A glutamate on a helix of the target, an HTH marR-type domain-containing protein, lies at the centre of the binding site, where both chains of an antibody Fv converge on it. The site continues into the adjoining loop and takes in a lysine from another helix.

Target sequence: MSAEDMGVADLFDDPRLTEIGLLFEATNGIRNKLEPVWTSHGLSVSDFTVLMRLSRSRRYRLRMTDLAAQGRMSTSGATRLVDRLERNGLARREPDPLDRRSFYAVLTAAGAARIAAVLPEYLAVLDEWFIGVLSDEQRAAMSCALRVLRDATFPDAARVSD

Starting Fv: VH: QVQLQQSGAELARPGASVKLSCKATGYTSKRSSSQWVKQRPGQGMEWIGAIWPRYGFTRYTQKFKGKATLTADKSSSTAFMQLRSLASEDSAVYYCARFPTNESGLRYMYWGQGTTLTVSS VL: QAVVTQESALTTSPGETVTLTCRSSTGAITNGHRVNWVQEKPDHLFTGLIGGTSNRMPGVPARFSGSLIGDKAALTITGAQTEDEAIYFCALKEDLVSVFGGGTKLTVL

In silico complex, binder last:
């Protein structure tokens, strides 16, 4: 039996499939333009992401539980990421002064220097392939719509960033 | 109304260095790069590199790494290109260009008038 | 590193339609290359004609159009005029680097 024999062509033509596809395709396209930036600076995507989250957080730190929530990962997954960054001197663990059973992941001076070295190229790529391909009106409308979607589907991402 | 005004013609000896300038007037977008192009008589155009002044980031074509250094002064809206270890093949007309995108998403192209460099043997 | 190839010379007549092409050694040209077309007239007078593959710059005559044809980028002049005699360059954007073609000398007789 072929796909043609299934008689479901109208279902396959639903325009909502095109709309959600555009979101994923655009995201992947922009990510592909950015990937060489962090890899050329010796960072994996996961290490870059954690360092970026820390660099944009108050006092350059996040509770380990908040880091896990923002990344939609297990506490053990967040621990492994921070362990790797700590071994490389890019982050460190500090006890939470208000709850000694809890820890912060804290950006080190070396970690801050690494992100500061990446950001000039990262922002140039954004200017060329993200900001530079949209009108101001398109960018404002997109940001508004994406915030509505994120707040509805992944509010824990907002606990830190931006 | 946007104008890119380049510095005047240069005459240099082999082995010397020169610094060319390109001042933008009537344009204030800090997001566009300042780009540099080399044109030798009877030979097409070669892209040298670009600087994003807002971020201090530079990118070069491999051929020009070590030959050209791009810098910028944001307060005067001026971009600079230094060429070092000059040789006869560096004799050319050098252009600066900017390709900003406006608020409607349209890409503009602005070119300077060119700077002629002559390296006497 | 891409090599961008253009016709070295083309000849047309006033009123005729002529198409200039631009080809990349690395594969088909796409909208992601954001092709620019630039006109050079005597005394190093450069005018940007087409940006982003097909977007005509403000003030550029409507007879100029940009497109993709098969694997190539194309600049079409519909109803060429004598003042269109010039050298035409295409440029492709690959990430943060631009690569120019060798230029096409258009003669209008």
């Amino acid at each position: 039996m072929s796909a043609e024999d299934m008689g479901v062509a109208d279902l396959f033509d639903d325009p909502r499939l095109t709309e959600i596809g555009l979101l994923f395709e655009a995201t992947n396209g922009i990510r592909n333009k950015l990937e060489p930036v962090w890899t050329s600076h010796g960072l994996s995507v996961s290490d870059f992401t954690v360092l970026m989250r820390l660099s944009r957080s108050r006092r350059y730190r996040l509770r380990m539980t908040d880091l896990a929530a923002q990344g939609r990962m297990s506490t053990s997954g967040a621990t492994r990421l921070v362990d790797r960054l700590e071994r490389n001197g890019l982050a460190r663990r500090e006890p939470d002064p208000l709850d000694r059973r809890s820890f912060y992941a804290v950006l080190t001076a070396a970690g801050a220097a690494r992100i500061a070295a990446v950001l000039p190229e990262y922002l140039a790529v954004l200017d060329e392939w993200f900001i530079g391909v949209l009108s101001d009106e398109q960018r404002a409308a997109m940001s508004c719509a994406l915030r509505v979607l994120r707040d509805a589907t992944f509010p824990d991402a907002a606990r830190v960033s931006d | 109304q946007v104008q890119l005004q380049q510095s005047g013609a240069e005459l240099a000896r082999p082995g010397a260095s020169v610094k060319l300038s390109c001042k933008a007037t009537g344009y204030t977008s800090k997001r566009s790069s300042s780009q540099w192009v080399k044109q030798r008589p009877g030979q097409g155009m070669e892209w040298i590199g670009a600087i994003w002044p807002r971020y201090g980031f530079t990118r070069y074509t491999q051929k020009f790494k070590g030959k050209a250094t791009l810098t910028a002064d944001k307060s005067s809206s001026t971009a600079f290109m230094q060429l070092r270890s000059l040789a006869s093949e560096d004799s050319a007309v050098y252009y600066c260009a900017r390709f900003p995108t406006n608020e409607s998403g349209l890409r503009y192209m602005y070119w300077g008038q060119g700077t002629t460099l002559t390296v006497s043997s | 590193q891409a090599v961008v190839t253009q016709e070295s010379a083309l000849t047309t007549s006033p009123g005729e339609t002529v198409t200039l092409t631009c080809r990349s050694s690395t594969g088909a040209i796409t909208n992601g290359h954001r092709v620019n077309w630039v006109q050079e007239k005597p005394d190093h007078l450069f005018t940007g004609l087409i940006g982003g593959t097909s977007n005509r710059m403000p003030g550029v005559p409507a007879r100029f159009s940009g497109s993709l044809i098969g694997d190539k980028a194309a600049l079409t002049i519909t109803g060429a005029q004598t003042e269109d005699e010039a050298i035409y360059f295409c440029a492709l954007k690959e990430d943060l680097v631009s690569v120019f073609g060798g230029g096409t000398k258009l003669t209008v007789l």

All structures and binding outcomes here are computed predictions, not experimental observations. Binder residues carry H: or L: for the heavy or light chain and are numbered sequentially along each; target residues have no prefix. Each step modifies the parent, the best design so far.

## Step 1: Two basic residues

L:Arg34→His/L:Lys93→Ile replaces two residues that rest against Trp129, the lysine also forming a salt bridge with the central glutamate, Glu128. The prediction is a large regression from the parent. No reliable pose emerges. Losing positive charge near Glu128 is a plausible cause, although neither change is isolated.

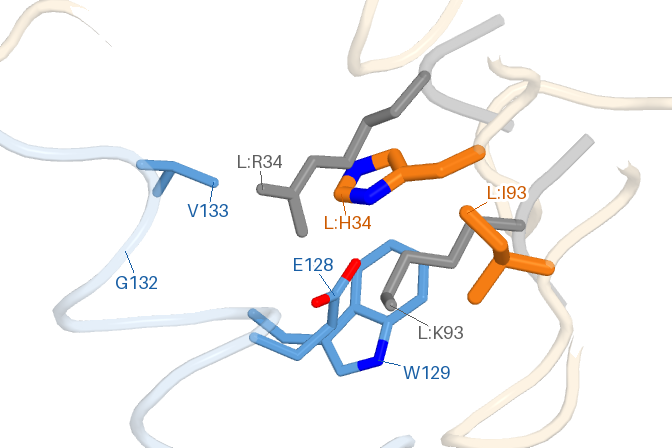
L:Arg34→His/L:Lys93→Ile beside Glu128 and Trp129, with old side chains gray, new ones orange and target residues blue. These views use one predicted model apiece and draw its polar contacts as dashes; the text counts only contacts that most of the models share.

## Step 2: CDR-L1 and CDR-L3

L:Gly32→Met/L:Leu96→Ile alters a glycine that grazes Trp129 and a leucine lying against Ala124, Val125 and Glu128. Predicted affinity falls sharply. The variant cannot be placed with confidence, so crowding by methionine or a poor fit of the β-branched isoleucine remains conjecture.

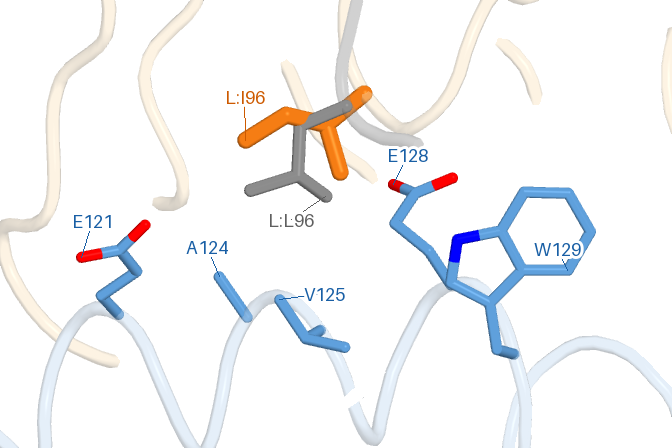
L:Leu96→Ile near Ala124, Val125 and Glu128.

## Step 3: Polar side chains along the helix

H:Phe57→Glu/L:Leu96→Ser changes the same leucine and the CDR-H2 ring covering Pro120, Glu121 and Ala124. One would expect this variant to bind far more weakly than the parent. Its pose is uncertain, but both changes remove hydrophobic surface, and the new carboxylate may repel Glu121.

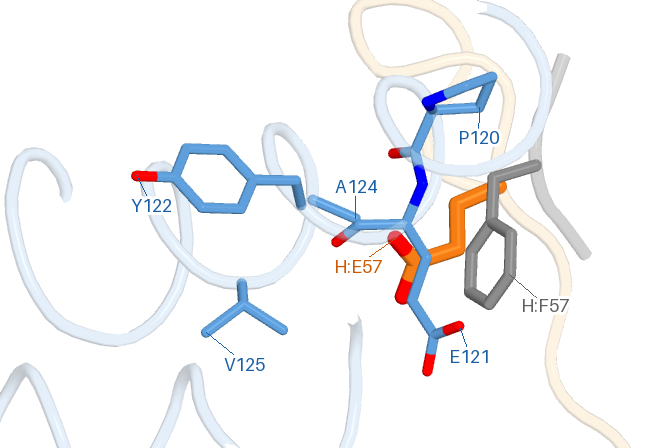
H:Phe57→Glu, laid onto the parent's pose, near Pro120, Glu121 and Ala124.

## Step 4: A hydroxyl and an arginine

H:Phe57→Tyr/H:Ser104→Arg adds a hydroxyl to that ring and enlarges a CDR-H3 serine that brushes Ser135. The pair makes modelled binding much worse. Both residues keep their predecessors' contacts, and L:Arg34 gains a salt bridge with Glu128, so the contacts do not explain the loss.

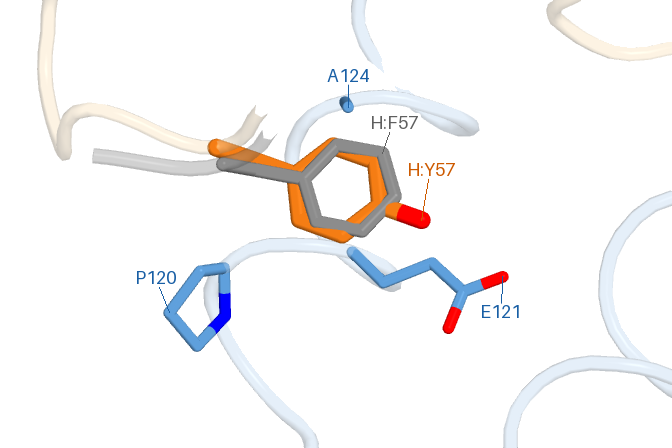
H:Phe57→Tyr with Pro120, Glu121 and Ala124.

## Step 5: A leucine and a lysine

H:Phe57→Leu/H:Gly105→Lys replaces the ring over Pro120, Glu121 and Ala124, along with a glycine skimming Leu134 and Ser135. Predicted engagement of the target wanes greatly. Leucine reaches only Glu121, lysine finds no steady partner, and H:Thr101 loses its hydrogen bond to the Gly132 backbone. These losses probably outweigh a new salt bridge between H:Arg31 and Asp127.

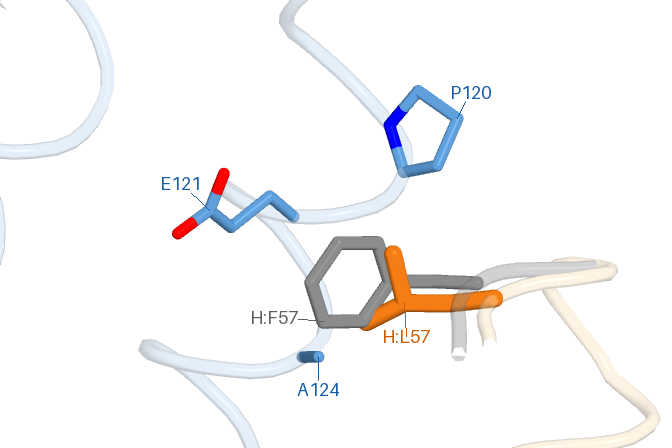
H:Phe57→Leu with Pro120, Glu121 and Ala124.

## Step 6: Both third loops

H:Glu103→Ser/L:Leu96→Met changes a glutamate that touches Asp136 and shares a backbone hydrogen bond with it, plus the leucine on Ala124, Val125 and Glu128. The result is a predicted improvement, and both changes are carried forward. Each new residue keeps the same partners, while H:Arg31 leaves Ile131. Serine may relieve repulsion from Asp136, or flexible methionine may fit the helix better; their contributions cannot be separated.

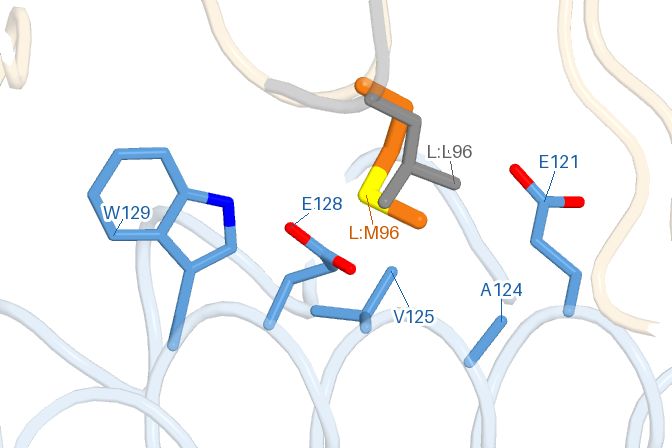
L:Leu96→Met against Ala124, Val125 and Glu128.

## Step 7: Two nonpolar replacements

H:Tyr55→Phe/L:Arg34→Leu alters two hydrogen-bond donors. The CDR-H2 tyrosine lies across Pro120, Leu123, Ala124 and Asp127, bonding to the last; the arginine touches Trp129 and, in this parent, bonds to the Glu128 backbone. Computed affinity goes down. Phenylalanine retains only Pro120 and Leu123, leucine only Trp129, and H:Ser103 releases Asp136. The lost hydrogen bonds likely matter more than the gains, which include a salt bridge from H:Arg54 to Asp127.

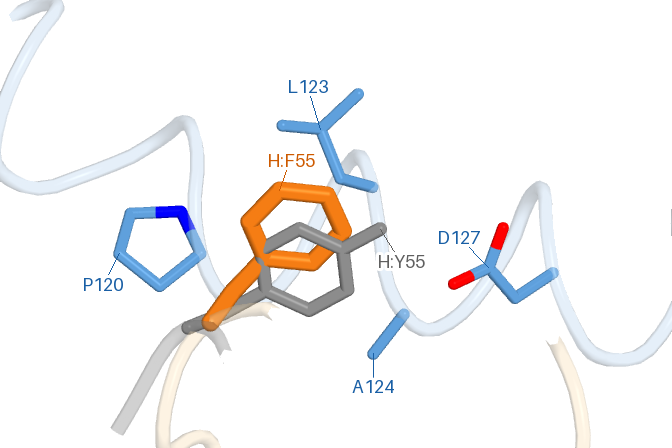
H:Tyr55→Phe near Pro120, Leu123, Ala124 and Asp127.

## Step 8: A proline and an alanine

H:Tyr55→Pro/H:Gly105→Ala replaces the tyrosine bonded to Asp127 and the glycine beside Leu134 and Ser135. The variant is expected to bind much more weakly than the parent. Proline touches just Pro120 and Leu123, and alanine grazes Gly132. H:Ser103 loses Asp136 as H:Ser104 engages Glu128, suggesting that CDR-H3 rearranges while the helix loses coverage.

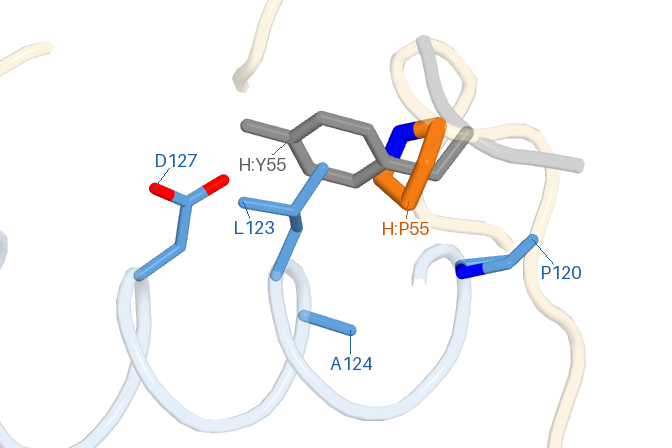
H:Tyr55→Pro near Pro120, Leu123 and Asp127.

## Step 9: An indole and an alanine

H:Tyr55→Trp/H:Ser103→Ala changes the residues hydrogen-bonded to Asp127 and Asp136, respectively. Together they make predicted binding worse. Both bonds survive, but tryptophan no longer packs against Asp127, nor alanine against Asp136, so a looser fit may be responsible.

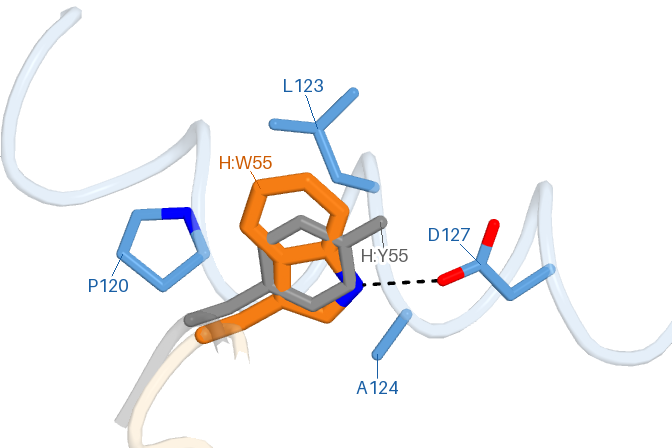
H:Tyr55→Trp near Pro120, Leu123, Ala124 and Asp127.

## Step 10: Two lysines

H:Trp52→Lys/H:Arg107→Lys replaces two partners of Glu128: the tryptophan covers it and Ala124 while donating a hydrogen bond, and the arginine supplies a salt bridge. Modelled engagement wanes severely. No dependable pose remains. Positive charge alone seems insufficient, perhaps because lysine lacks the flat surface and bonding geometry of indole and guanidinium groups.

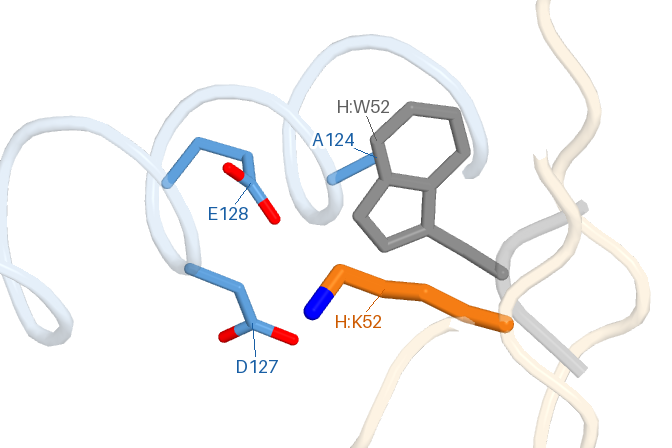
H:Trp52→Lys, laid onto the parent's pose, beside Ala124, Asp127 and Glu128.

## Step 11: Aliphatic side chains

H:Tyr55→Met/H:Ser104→Leu alters the tyrosine spanning Pro120 to Asp127 and the serine at the edge of Ser135. The computed outcome is a regression from the parent. Methionine holds only Pro120 and Leu123, leucine hardly reaches Ser135, and H:Ser103 loses Asp136. New salt bridges, from H:Arg31 to Asp136 and from L:Arg34 to Glu128, apparently fail to compensate.

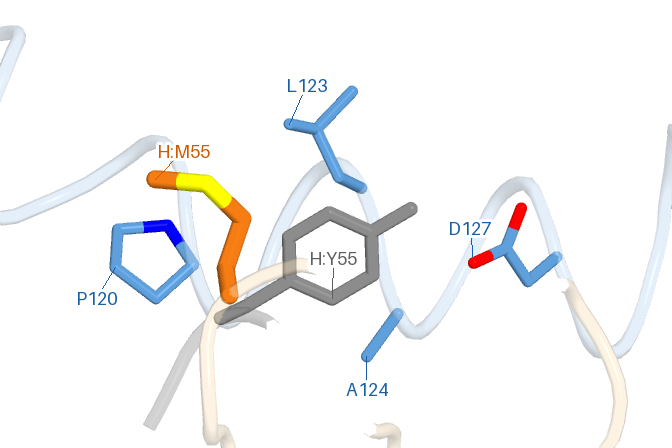
H:Tyr55→Met near Pro120, Leu123 and Asp127.

## Step 12: Two tryptophans

H:Tyr55→Trp/L:Asp95→Trp changes that tyrosine again, with a CDR-L3 aspartate that forms a salt bridge to Lys33 and a backbone hydrogen bond to Trp129. One would expect binding about as tight as the parent's, and the parent is retained. H:Trp55 preserves all the tyrosine's contacts. L:Trp95 keeps the Trp129 bond, bonds to the Lys33 backbone, and lies against Lys33, Pro36 and Val125. This added packing may offset the loss of two salt bridges, the aspartate's and that between H:Arg59 and Glu121.

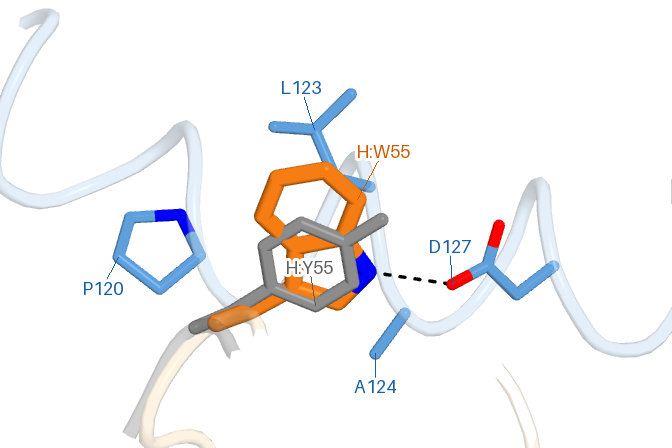
H:Tyr55→Trp with Pro120, Leu123, Ala124 and Asp127.

## Step 13: An isoleucine and a phenylalanine

H:Thr101→Ile/L:Arg34→Phe replaces a CDR-H3 threonine resting on Gly132 and the arginine contacting Glu128 and Trp129. The pair leaves predicted binding about the same and is not kept. Isoleucine spreads over Gly132, Val133 and Leu134, and phenylalanine meets Val133. Greater hydrophobic contact plausibly balances the lost bonds from L:Arg34 to Glu128 and H:Ser103 to Asp136.

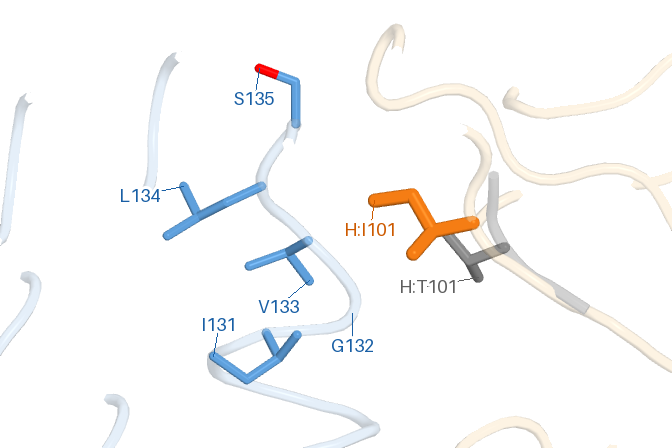
H:Thr101→Ile near Gly132, Val133 and Leu134.

## Step 14: An isoleucine and an aspartate

H:Thr101→Ile/H:Ser104→Asp changes the threonine on Gly132 and the serine brushing Ser135. Predicted engagement intensifies, and this variant becomes the parent. Isoleucine now contacts Asp127, Ile131 and Gly132, while aspartate stays marginal to Ser135. H:Arg107 also reaches Gly132, although H:Arg59 loses its bridge to Glu121. Fuller packing is a likely explanation, but a contribution from the aspartate cannot be excluded.

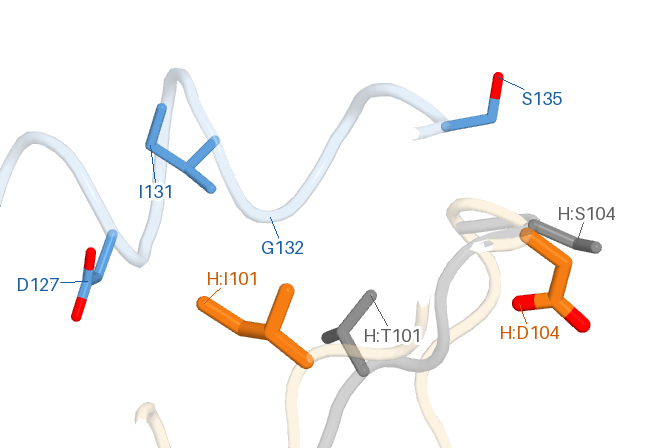
H:Thr101→Ile/H:Ser104→Asp with Asp127, Ile131, Gly132 and Ser135.

## Step 15: A serine and a phenylalanine

H:Gly105→Ser/L:Arg34→Phe alters a glycine now skimming Gly132 through Ser135, and the arginine on Glu128 and Trp129. Predicted affinity drops. Serine makes no lasting contact, and phenylalanine touches Trp129 and Val133 without bonding to Glu128. H:Ser103 gains Ser135 but loses its Asp136 bond, H:Ile101 leaves Ile131, and H:Arg107 leaves Gly132, suggesting a less well seated CDR-H3.

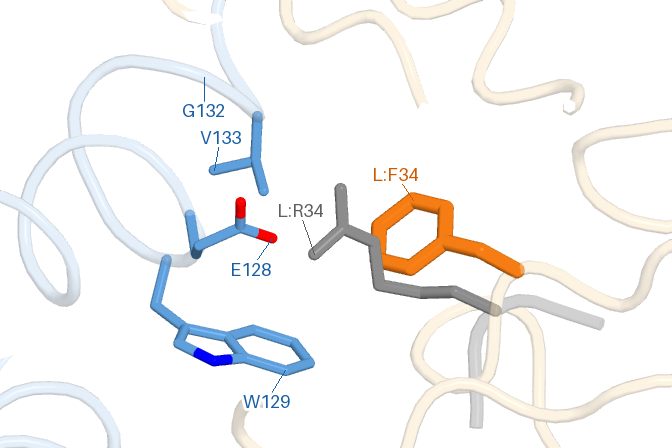
L:Arg34→Phe near Glu128, Trp129 and Val133.

## What the predictions favor

The best design is that of step 14, carrying H:Thr101→Ile/H:Glu103→Ser/H:Ser104→Asp/L:Leu96→Met. It is predicted to bind better than the starting Fv, with moderate confidence in its interface.

Final Fv: VH: QVQLQQSGAELARPGASVKLSCKATGYTSKRSSSQWVKQRPGQGMEWIGAIWPRYGFTRYTQKFKGKATLTADKSSSTAFMQLRSLASEDSAVYYCARFPINSDGLRYMYWGQGTTLTVSS VL: QAVVTQESALTTSPGETVTLTCRSSTGAITNGHRVNWVQEKPDHLFTGLIGGTSNRMPGVPARFSGSLIGDKAALTITGAQTEDEAIYFCALKEDMVSVFGGGTKLTVL

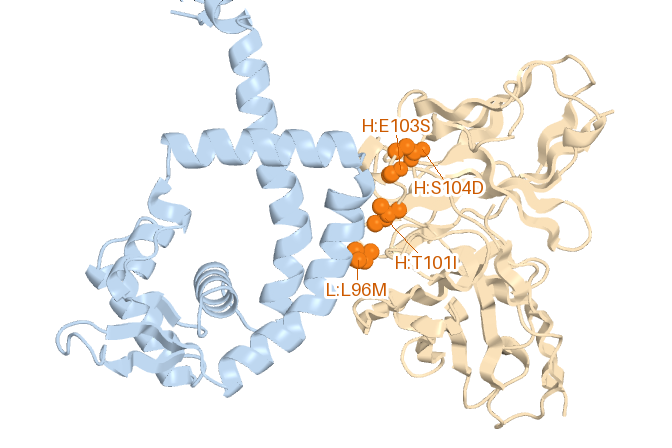
The final complex, with the target pale blue, the binder pale orange and side chains that differ from the start as orange spheres.

The predictions favor a binder that surrounds Glu128 with the indole of H:Trp52 and the basic side chains of H:Arg107, L:Lys93 and L:Arg34. Along the helix, they favor phenylalanine at H:57, methionine at L:96, and an aromatic hydrogen-bond donor for Asp127 at H:55, where tryptophan matches tyrosine in only one of two pairings. L:95 appears to accept either an acid or a large aromatic facing Lys33. In CDR-H3, the preferred combination is hydrophobic H:Ile101, small H:Ser103 bonded through its backbone to Asp136, H:Asp104 and H:Gly105.

Because every change is made in a pair, single-position preferences remain inferences. With that limit, the predictions argue against replacing the partners of the Glu128 carboxylate, substituting H:Phe57, removing the ring or its donor at H:55, and adding a side chain at H:105.